# A minibinder against an Xre-like antitoxin domain

The binder covers a largely helical surface of an antitoxin Xre-like helix-turn-helix domain-containing protein from Gammaproteobacteria. Alanines, aliphatic side chains and a tyrosine form a nonpolar strip there, bordered by charged and polar residues.

Target sequence: MKEPNKEKLSKATPTALRVVIKIMESWSCSRSQMSIILAIPRSTLSRYIKTPEKASLSRDQQTRLSYILNIYQLIRLIFNNQVNVDNFMFLKNYNSEFNGRRPVDLLLEGSIENMRVTYRHIENLVYGR

Starting minibinder, 90 residues: MKKEKREKLKELIKKKIEKVEKEIEEKKDKGKSTKHLEISKLILEVAYYILENMDDDEEDYPFLNPEGYPYKEKSGLMRFIDFVLDKPVN

Predicted starting complex, target first:
């Protein structure tokens, strides 16, 4: 047991993946959109959805899961209405940071930097930063 | 995080899971959507699993706060736990 932090992150990944997929389904993401956002090839994603306990993700992919979890938590702080929680990511957003784009459009560009930017913009809506 | 604190947090999470399971059953009996309650339950299970597999000398799971954002007074793990337990994240 020479790498306990790495091993423990790997053990939590299947459970985190299950919840992230459920979150993205609640936003009505397609499997192709999930593949782009999580940087998981479409065929690999299909296998992981069927057997999440066998998922093995890169550090980049694990970081992407974390951003989705944290974005969802922020959305739940903004809204107590299920329809608004479901629709936030796919509705055009006219706050200056999104500038008429949908929050999901930043995620669909596929870079981790755009996930970070999306998270930061939503966090600013919650905390006024 | 010391074992005593981890066990206290795990107990609180377990009790919250039981409350959410009750709410899920109540919503099912009324024919209402359980979607976000089911998601909340899974998020609680992530928190429980992390605490269960954590060693005493571990302080944080950086994956839960990949930015190191302005919650410097709390680790990313504790911010996540406080959120799932309905506590202020600041």

The binder's second helix lies along target Ala12, Thr15, Val19, Lys22 and Tyr72. The loop that follows crosses target Ser66, Tyr67 and Asn70, and the third helix rests against target Gln73. All structures and effects described here come from a model and, though plausible, have not been measured. Each candidate is made from the best design so far, the template, and compared with it.

## Y61F

The predicted effect of Y61F is neutral, and the starting design remains the template. In the binder's loop, Tyr61 lies against target Lys8 and Leu9, while phenylalanine keeps only Leu9. Binder Glu67 also loses its hydrogen bond to target Tyr67. Neither that bond nor the hydroxyl at position 61 seems essential.

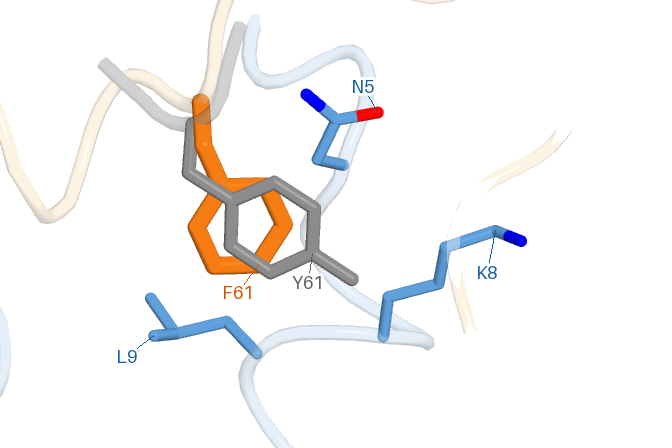
Y61F beside target Asn5, Lys8 and Leu9, with the old side chain in gray, the new one in orange and target residues in blue. Here and below, any dashes link polar atoms that lie close in one sampled model; the text counts only contacts that most of the models share.

## D55A/Y61Q

D55A/Y61Q is expected to leave affinity about the same and is not kept. Binder Asp55 gives up its salt bridge to target Lys8, and Gln61 only grazes the Lys8 and Leu9 side chains that the tyrosine covered. This stretch of loop probably contributes little, as is common when exposed charges can be satisfied by water.

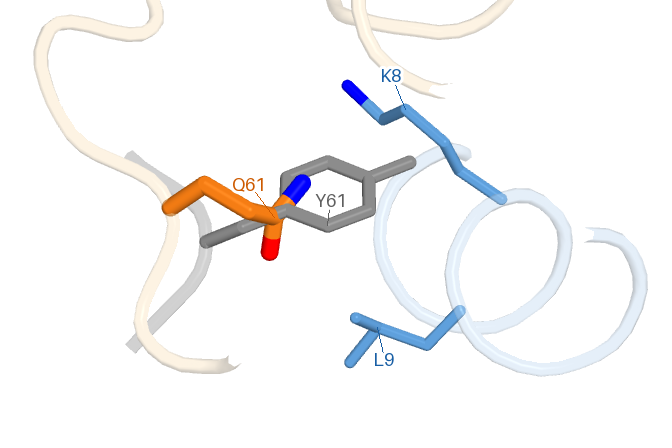
Y61Q with target Lys8 and Leu9.

## I39M

I39M, in the second helix, has a negative predicted effect and is dropped. Methionine meets the same target residues as isoleucine, Lys22, Ile23 and Tyr72, although binder Phe63 stops packing against target Ser66. The local contacts do not explain the loss; the cost of ordering a flexible side chain in the interface is one possibility.

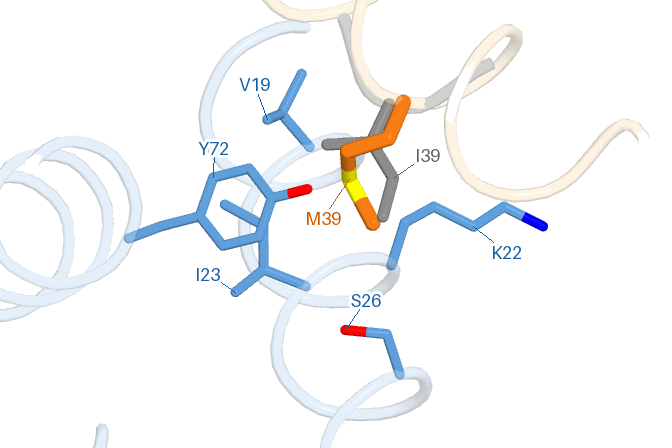
I39M among target Val19, Lys22, Ile23, Ser26 and Tyr72.

## H36D/E67W

Together, H36D and E67W are expected to reduce affinity, so the template stands. Binder His36, in the second helix, hydrogen-bonds to target Tyr72 and Asp86. Aspartate retains only a contact with target Gln82 and may be repelled by Asp86. In the loop, Trp67 lies against target Tyr67, Asn70 and Tyr119, but lacks glutamate's hydrogen bond to Tyr67 and salt bridge to target Arg116. Either mutation could be responsible.

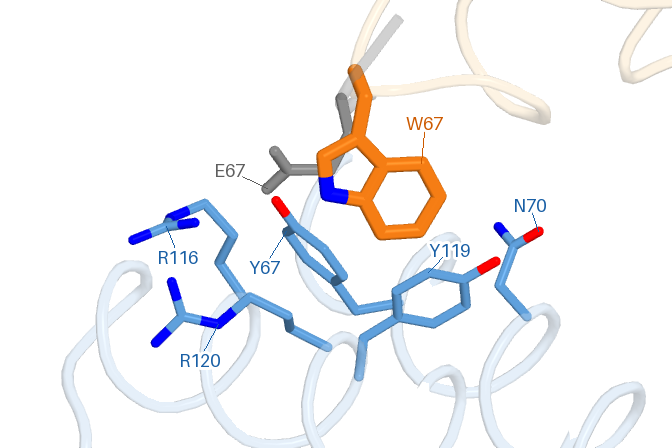
E67W with target Tyr67, Asn70, Arg116 and Tyr119.

## E67G

For E67G, the prediction is essentially unchanged, and glutamate stays. Glycine loses the contacts with target Arg116 and Tyr119 but hydrogen-bonds to target Tyr67 through its backbone. The salt bridge thus looks dispensable. That casts suspicion on H36D in the previous candidate, though tryptophan's bulk could have carried its own cost.

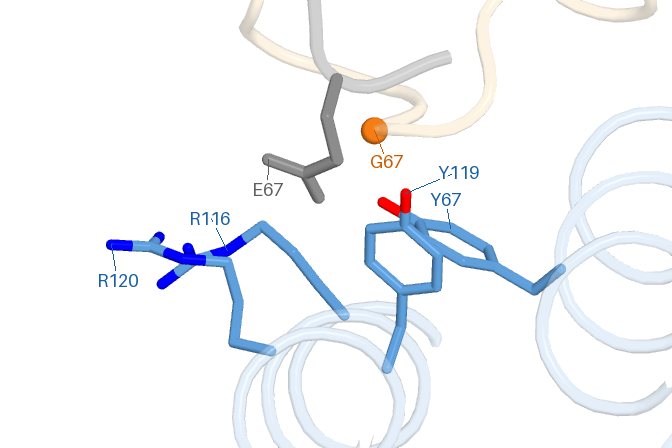
E67G near target Tyr67, Arg116, Tyr119 and Arg120.

## N53E

N53E is expected to enhance affinity, and this candidate becomes the template. At the end of the second helix, Asn53 makes a backbone hydrogen bond to target Lys8, whereas Glu53 packs against that lysine. Elsewhere, binder Arg79 gains a contact with target Tyr127. A negative charge plausibly suits this lysine-rich segment of the target, although no salt bridge from Glu53 is modelled.

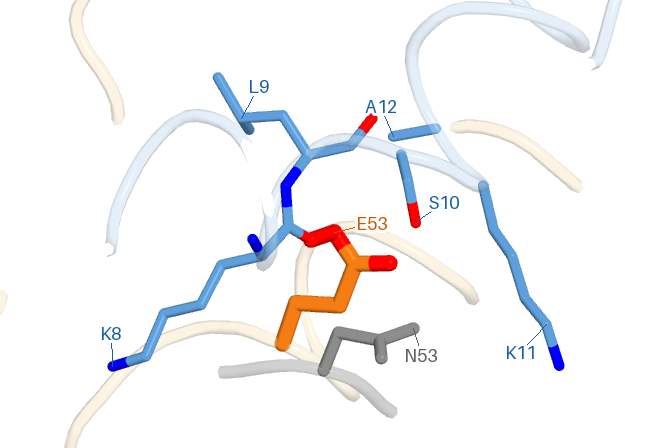
N53E beside the target segment from Lys8 to Ala12.

## E53K/F63V

The predicted effect of E53K/F63V is negative, and neither mutation is retained. Lys53 has no stable partner and puts a positive charge where glutamate met target Lys8. In the loop, Phe63 spans target Ala16, Gln62, Leu65, Ser66 and Leu69, while valine preserves only the backbone hydrogen bond to Ser66. Charge repulsion and lost packing are both reasonable explanations, and this pair cannot separate them.

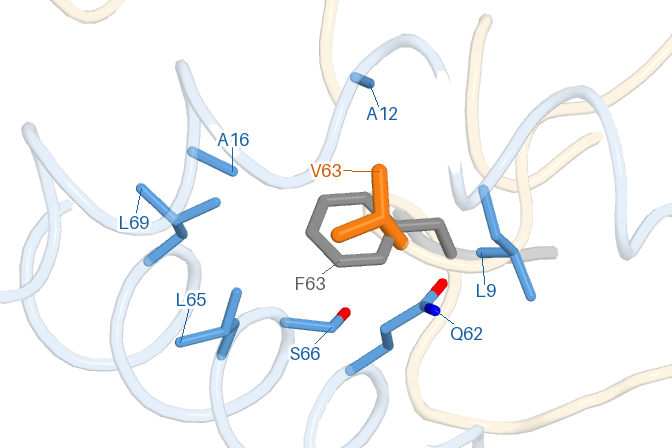
F63V with target Ala16, Gln62, Leu65, Ser66 and Leu69.

## K87W

K87W makes no appreciable difference to predicted affinity and is set aside. Near the binder's C terminus, Lys87 touches target Arg76 and hydrogen-bonds to its backbone. Tryptophan trades that bond for broader packing over target Tyr72, Gln73 and Arg76. With small gains and losses elsewhere, the exchange appears to come out even.

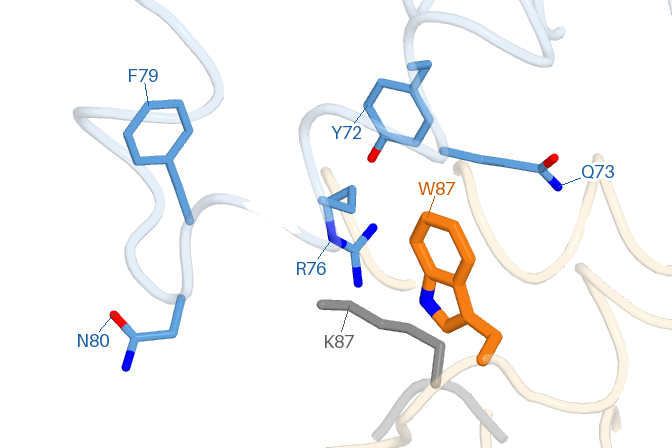
K87W against target Tyr72, Gln73 and Arg76.

## Y49E

With Y49E, expected affinity holds steady, and the template keeps its tyrosine. That ring, in the second helix, rests on target Lys11, Ala12 and Thr15. Glutamate still touches Ala12 and forms a hydrogen bond to Thr15, which may compensate for the missing aromatic surface.

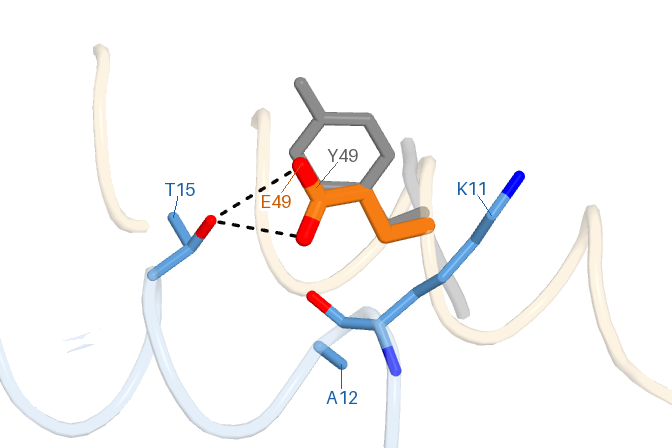
Y49E with target Lys11, Ala12 and Thr15.

## P66I

P66I has a neutral predicted effect and is not carried forward. Binder Pro66 sits on target Ser66 and Tyr67, while isoleucine reaches target Tyr67, Asn70 and Tyr119. Its neighbour in the loop, Glu67, loses its contact with Tyr119 and a salt bridge to target Arg120, so the larger side chain seems mainly to redistribute interactions.

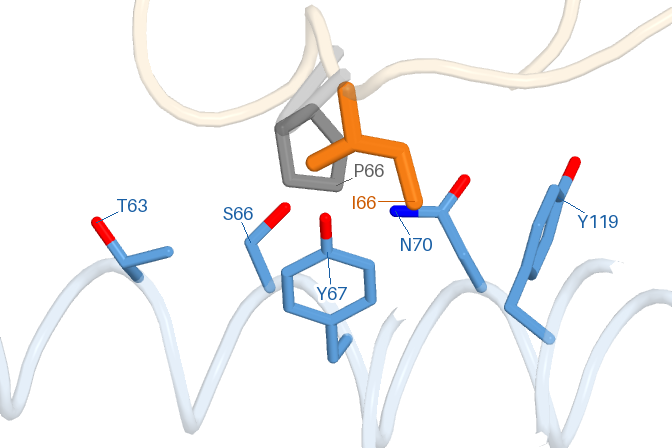
P66I near target Ser66, Tyr67, Asn70 and Tyr119.

## I39W

I39W is expected to reduce affinity sharply and is rejected. Tryptophan keeps target Lys22 and Tyr72 but exchanges Ile23 for Ser26. A helical turn away, binder Lys35 loses both Ser26 and its salt bridge to target Asp86, and binder His36 loses its hydrogen bond to Tyr72. The indole is probably too large for the site and unsettles its polar neighbours.

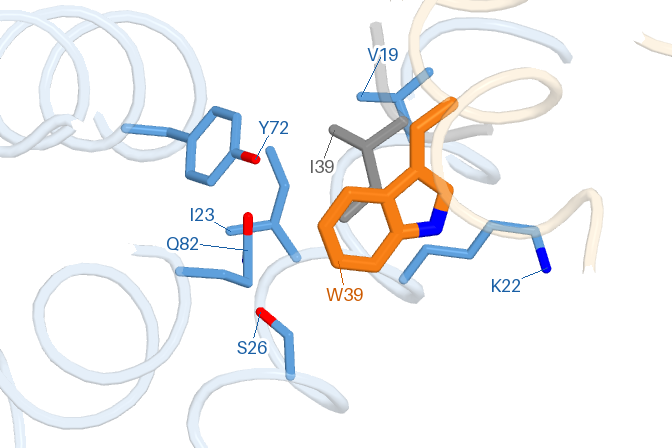
I39W among target Lys22, Ile23, Ser26 and Tyr72.

## I43L

The predicted effect of I43L is positive, making this the new template. Both isomers pack from the second helix onto target Val19 and Tyr72. Elsewhere, binder Phe83 gains packing on Tyr72 and binder Glu67 on target Tyr67, while binder Arg79 loses its interactions with target Glu123 and Tyr127. Leucine branches farther from the backbone and generally favors helices, so fit or helix stability may account for the gain.

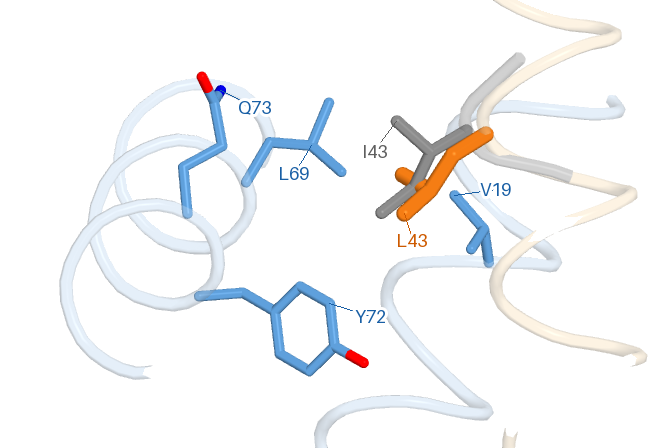
I43L with target Val19, Leu69, Tyr72 and Gln73.

## F63L/L64V

F63L/L64V is expected to enhance affinity, and both loop mutations join the template. Phe63 touches target Leu9, Ala16, Gln62, Leu65, Ser66 and Leu69. Leu63 settles on just Ala12 and Ala16 of the target and gives up the backbone bond to Ser66. Meanwhile, Val64 makes a backbone hydrogen bond to target Asn70, which Leu64 only brushes in the preceding template. The loop may sit more comfortably despite the reduced packing, but neither mutation can be credited alone.

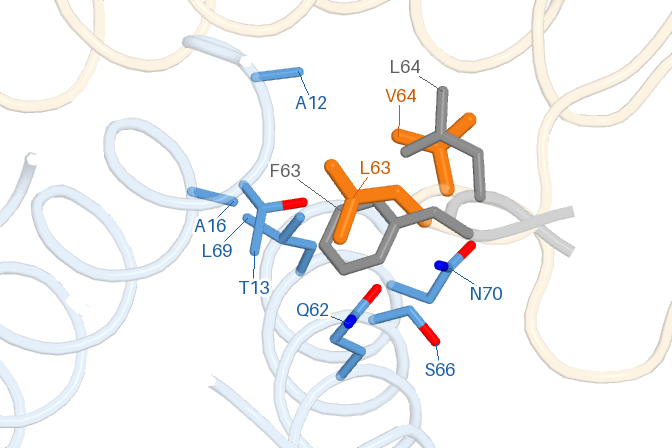
F63L/L64V with target Ala12, Ala16, Ser66, Leu69 and Asn70.

## L63Y/R79S

For L63Y/R79S the predicted effect is negative, leaving the template in place. Tyr63 keeps the target alanines, adds Thr13, Gln62 and Leu65, and hydrogen-bonds to Thr13. Its backbone bonds to target Ser66 and Asn70, while binder Val64 loses its own bond to Asn70. In the third helix, position 79 hardly reaches the target as either arginine or serine, though serine could weaken the helix. The added contacts evidently do not ensure a better design.

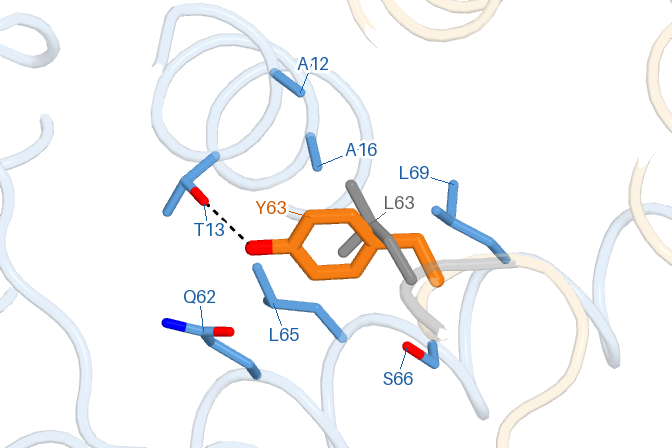
L63Y among target Ala12, Thr13, Ala16, Gln62 and Leu65.

## L42M

No real change in affinity is expected from L42M, so leucine stays. Both side chains extend from the second helix onto target Arg18, Val19 and Lys22. The flexible stems of arginine and lysine can presumably accommodate either hydrophobic shape.

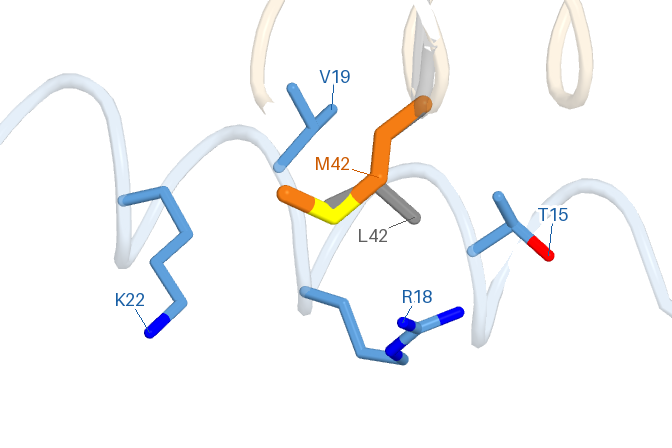
L42M with target Thr15, Arg18, Val19 and Lys22.

## D57E/L63Y

D57E/L63Y is expected to reduce affinity and is discarded. Binder loop position 57 makes no lasting contact as either acid. Tyr63 again spreads from target Ala12 and Ala16 to Thr13, Gln62 and Leu65, and binder Val64 again loses its bond to target Asn70. Two setbacks with different accompanying mutations implicate the tyrosine, perhaps through a shift of the loop, although it is not tested alone.

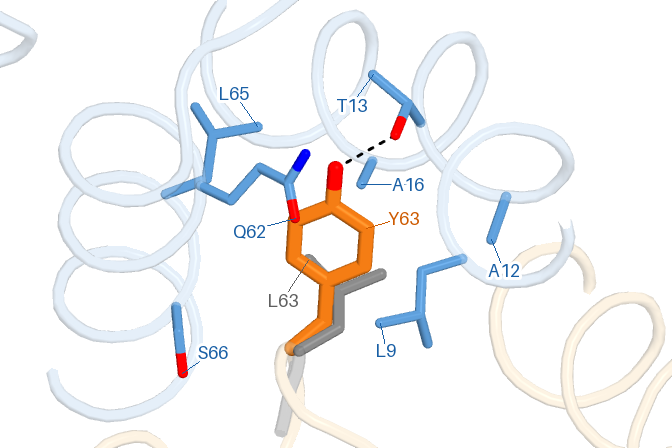
L63Y beside target Ala12, Thr13, Ala16, Gln62, Leu65 and Ser66.

## I39E

The predicted effect of I39E is neutral, and isoleucine is retained. Glutamate keeps target Lys22, loses Val19, Ile23 and Tyr72, and hydrogen-bonds to target Ser26. The binder's loop also gains backbone bonds to target Ser66. The new bonds and the nearby positive charge may offset the lost packing, a compensation not seen with methionine or tryptophan on earlier templates.

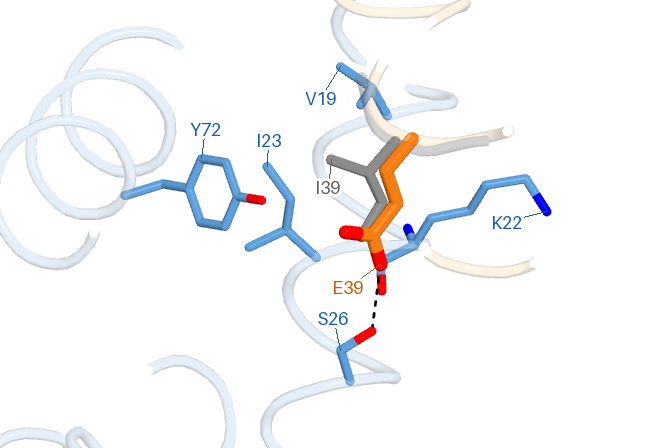
I39E with target Val19, Lys22, Ile23, Ser26 and Tyr72.

## D29K

D29K leaves predicted affinity much as it is and is not adopted. This position in the binder's first helix has no persistent contact with the target before or after, which probably explains why reversing its charge matters so little.

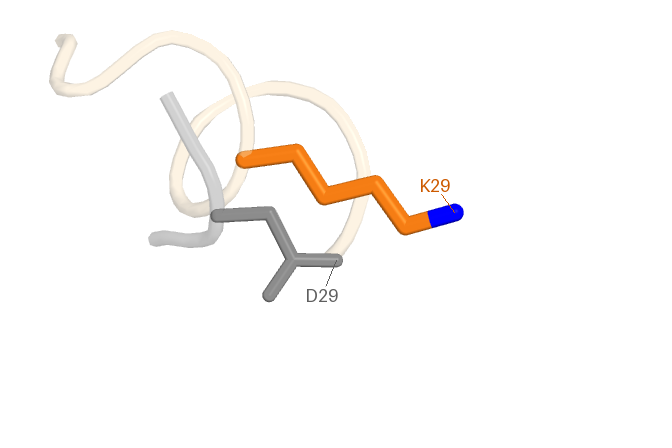
D29K, with no target residue close enough to be drawn.

## The design with I43L/N53E/F63L/L64V

The best design overall carries I43L/N53E/F63L/L64V. Relative to the start, the combined predicted effect is strongly positive, and the interface is modelled with confidence.

Final sequence: MKKEKREKLKELIKKKIEKVEKEIEEKKDKGKSTKHLEISKLLLEVAYYILEEMDDDEEDYPLVNPEGYPYKEKSGLMRFIDFVLDKPVN

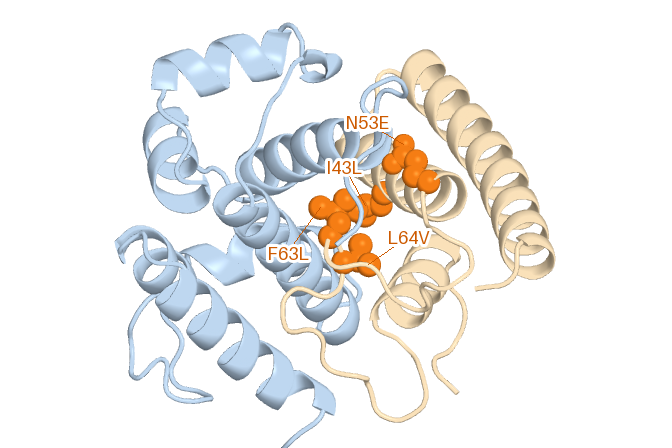
The final complex, with the target in pale blue, the binder in pale orange and the side chains of I43L/N53E/F63L/L64V as orange spheres.

## What this target wants from a binder

The predictions favor a helix that lays medium-sized aliphatic side chains, at binder positions 39, 42, 43 and 46, along the target surface formed by Thr15, Ala16, Val19, Lys22, Ile23 and Tyr72. Leucine is preferred to isoleucine at 43, and 42 accepts leucine or methionine. Position 39 suits isoleucine and tolerates glutamate. At one end of this helix, binder Lys35 and His36 provide polar partners for target Asp86. At the other, glutamate is favored at binder position 53, where it ends up hydrogen-bonded to target Ser10 and the backbone of Lys11.

In the binder's loop, the favored pairing is Leu63 on target Ala12 and Ala16, with the Val64 backbone bonded to target Asn70. Binder Phe83 adds aromatic packing over target Tyr72, Gln73 and Arg76, though its importance is untested. Binder positions 29, 49, 55, 61, 66, 67 and 87 each tolerate at least one substitution without predicted gain.

The models argue against methionine and especially tryptophan at binder position 39. Less certainly, because these come only in pairs, they also argue against tyrosine or valine at 63, lysine at 53 and aspartate at 36. Overall, they favor side chains that fit their site over larger ones that simply touch more of the target.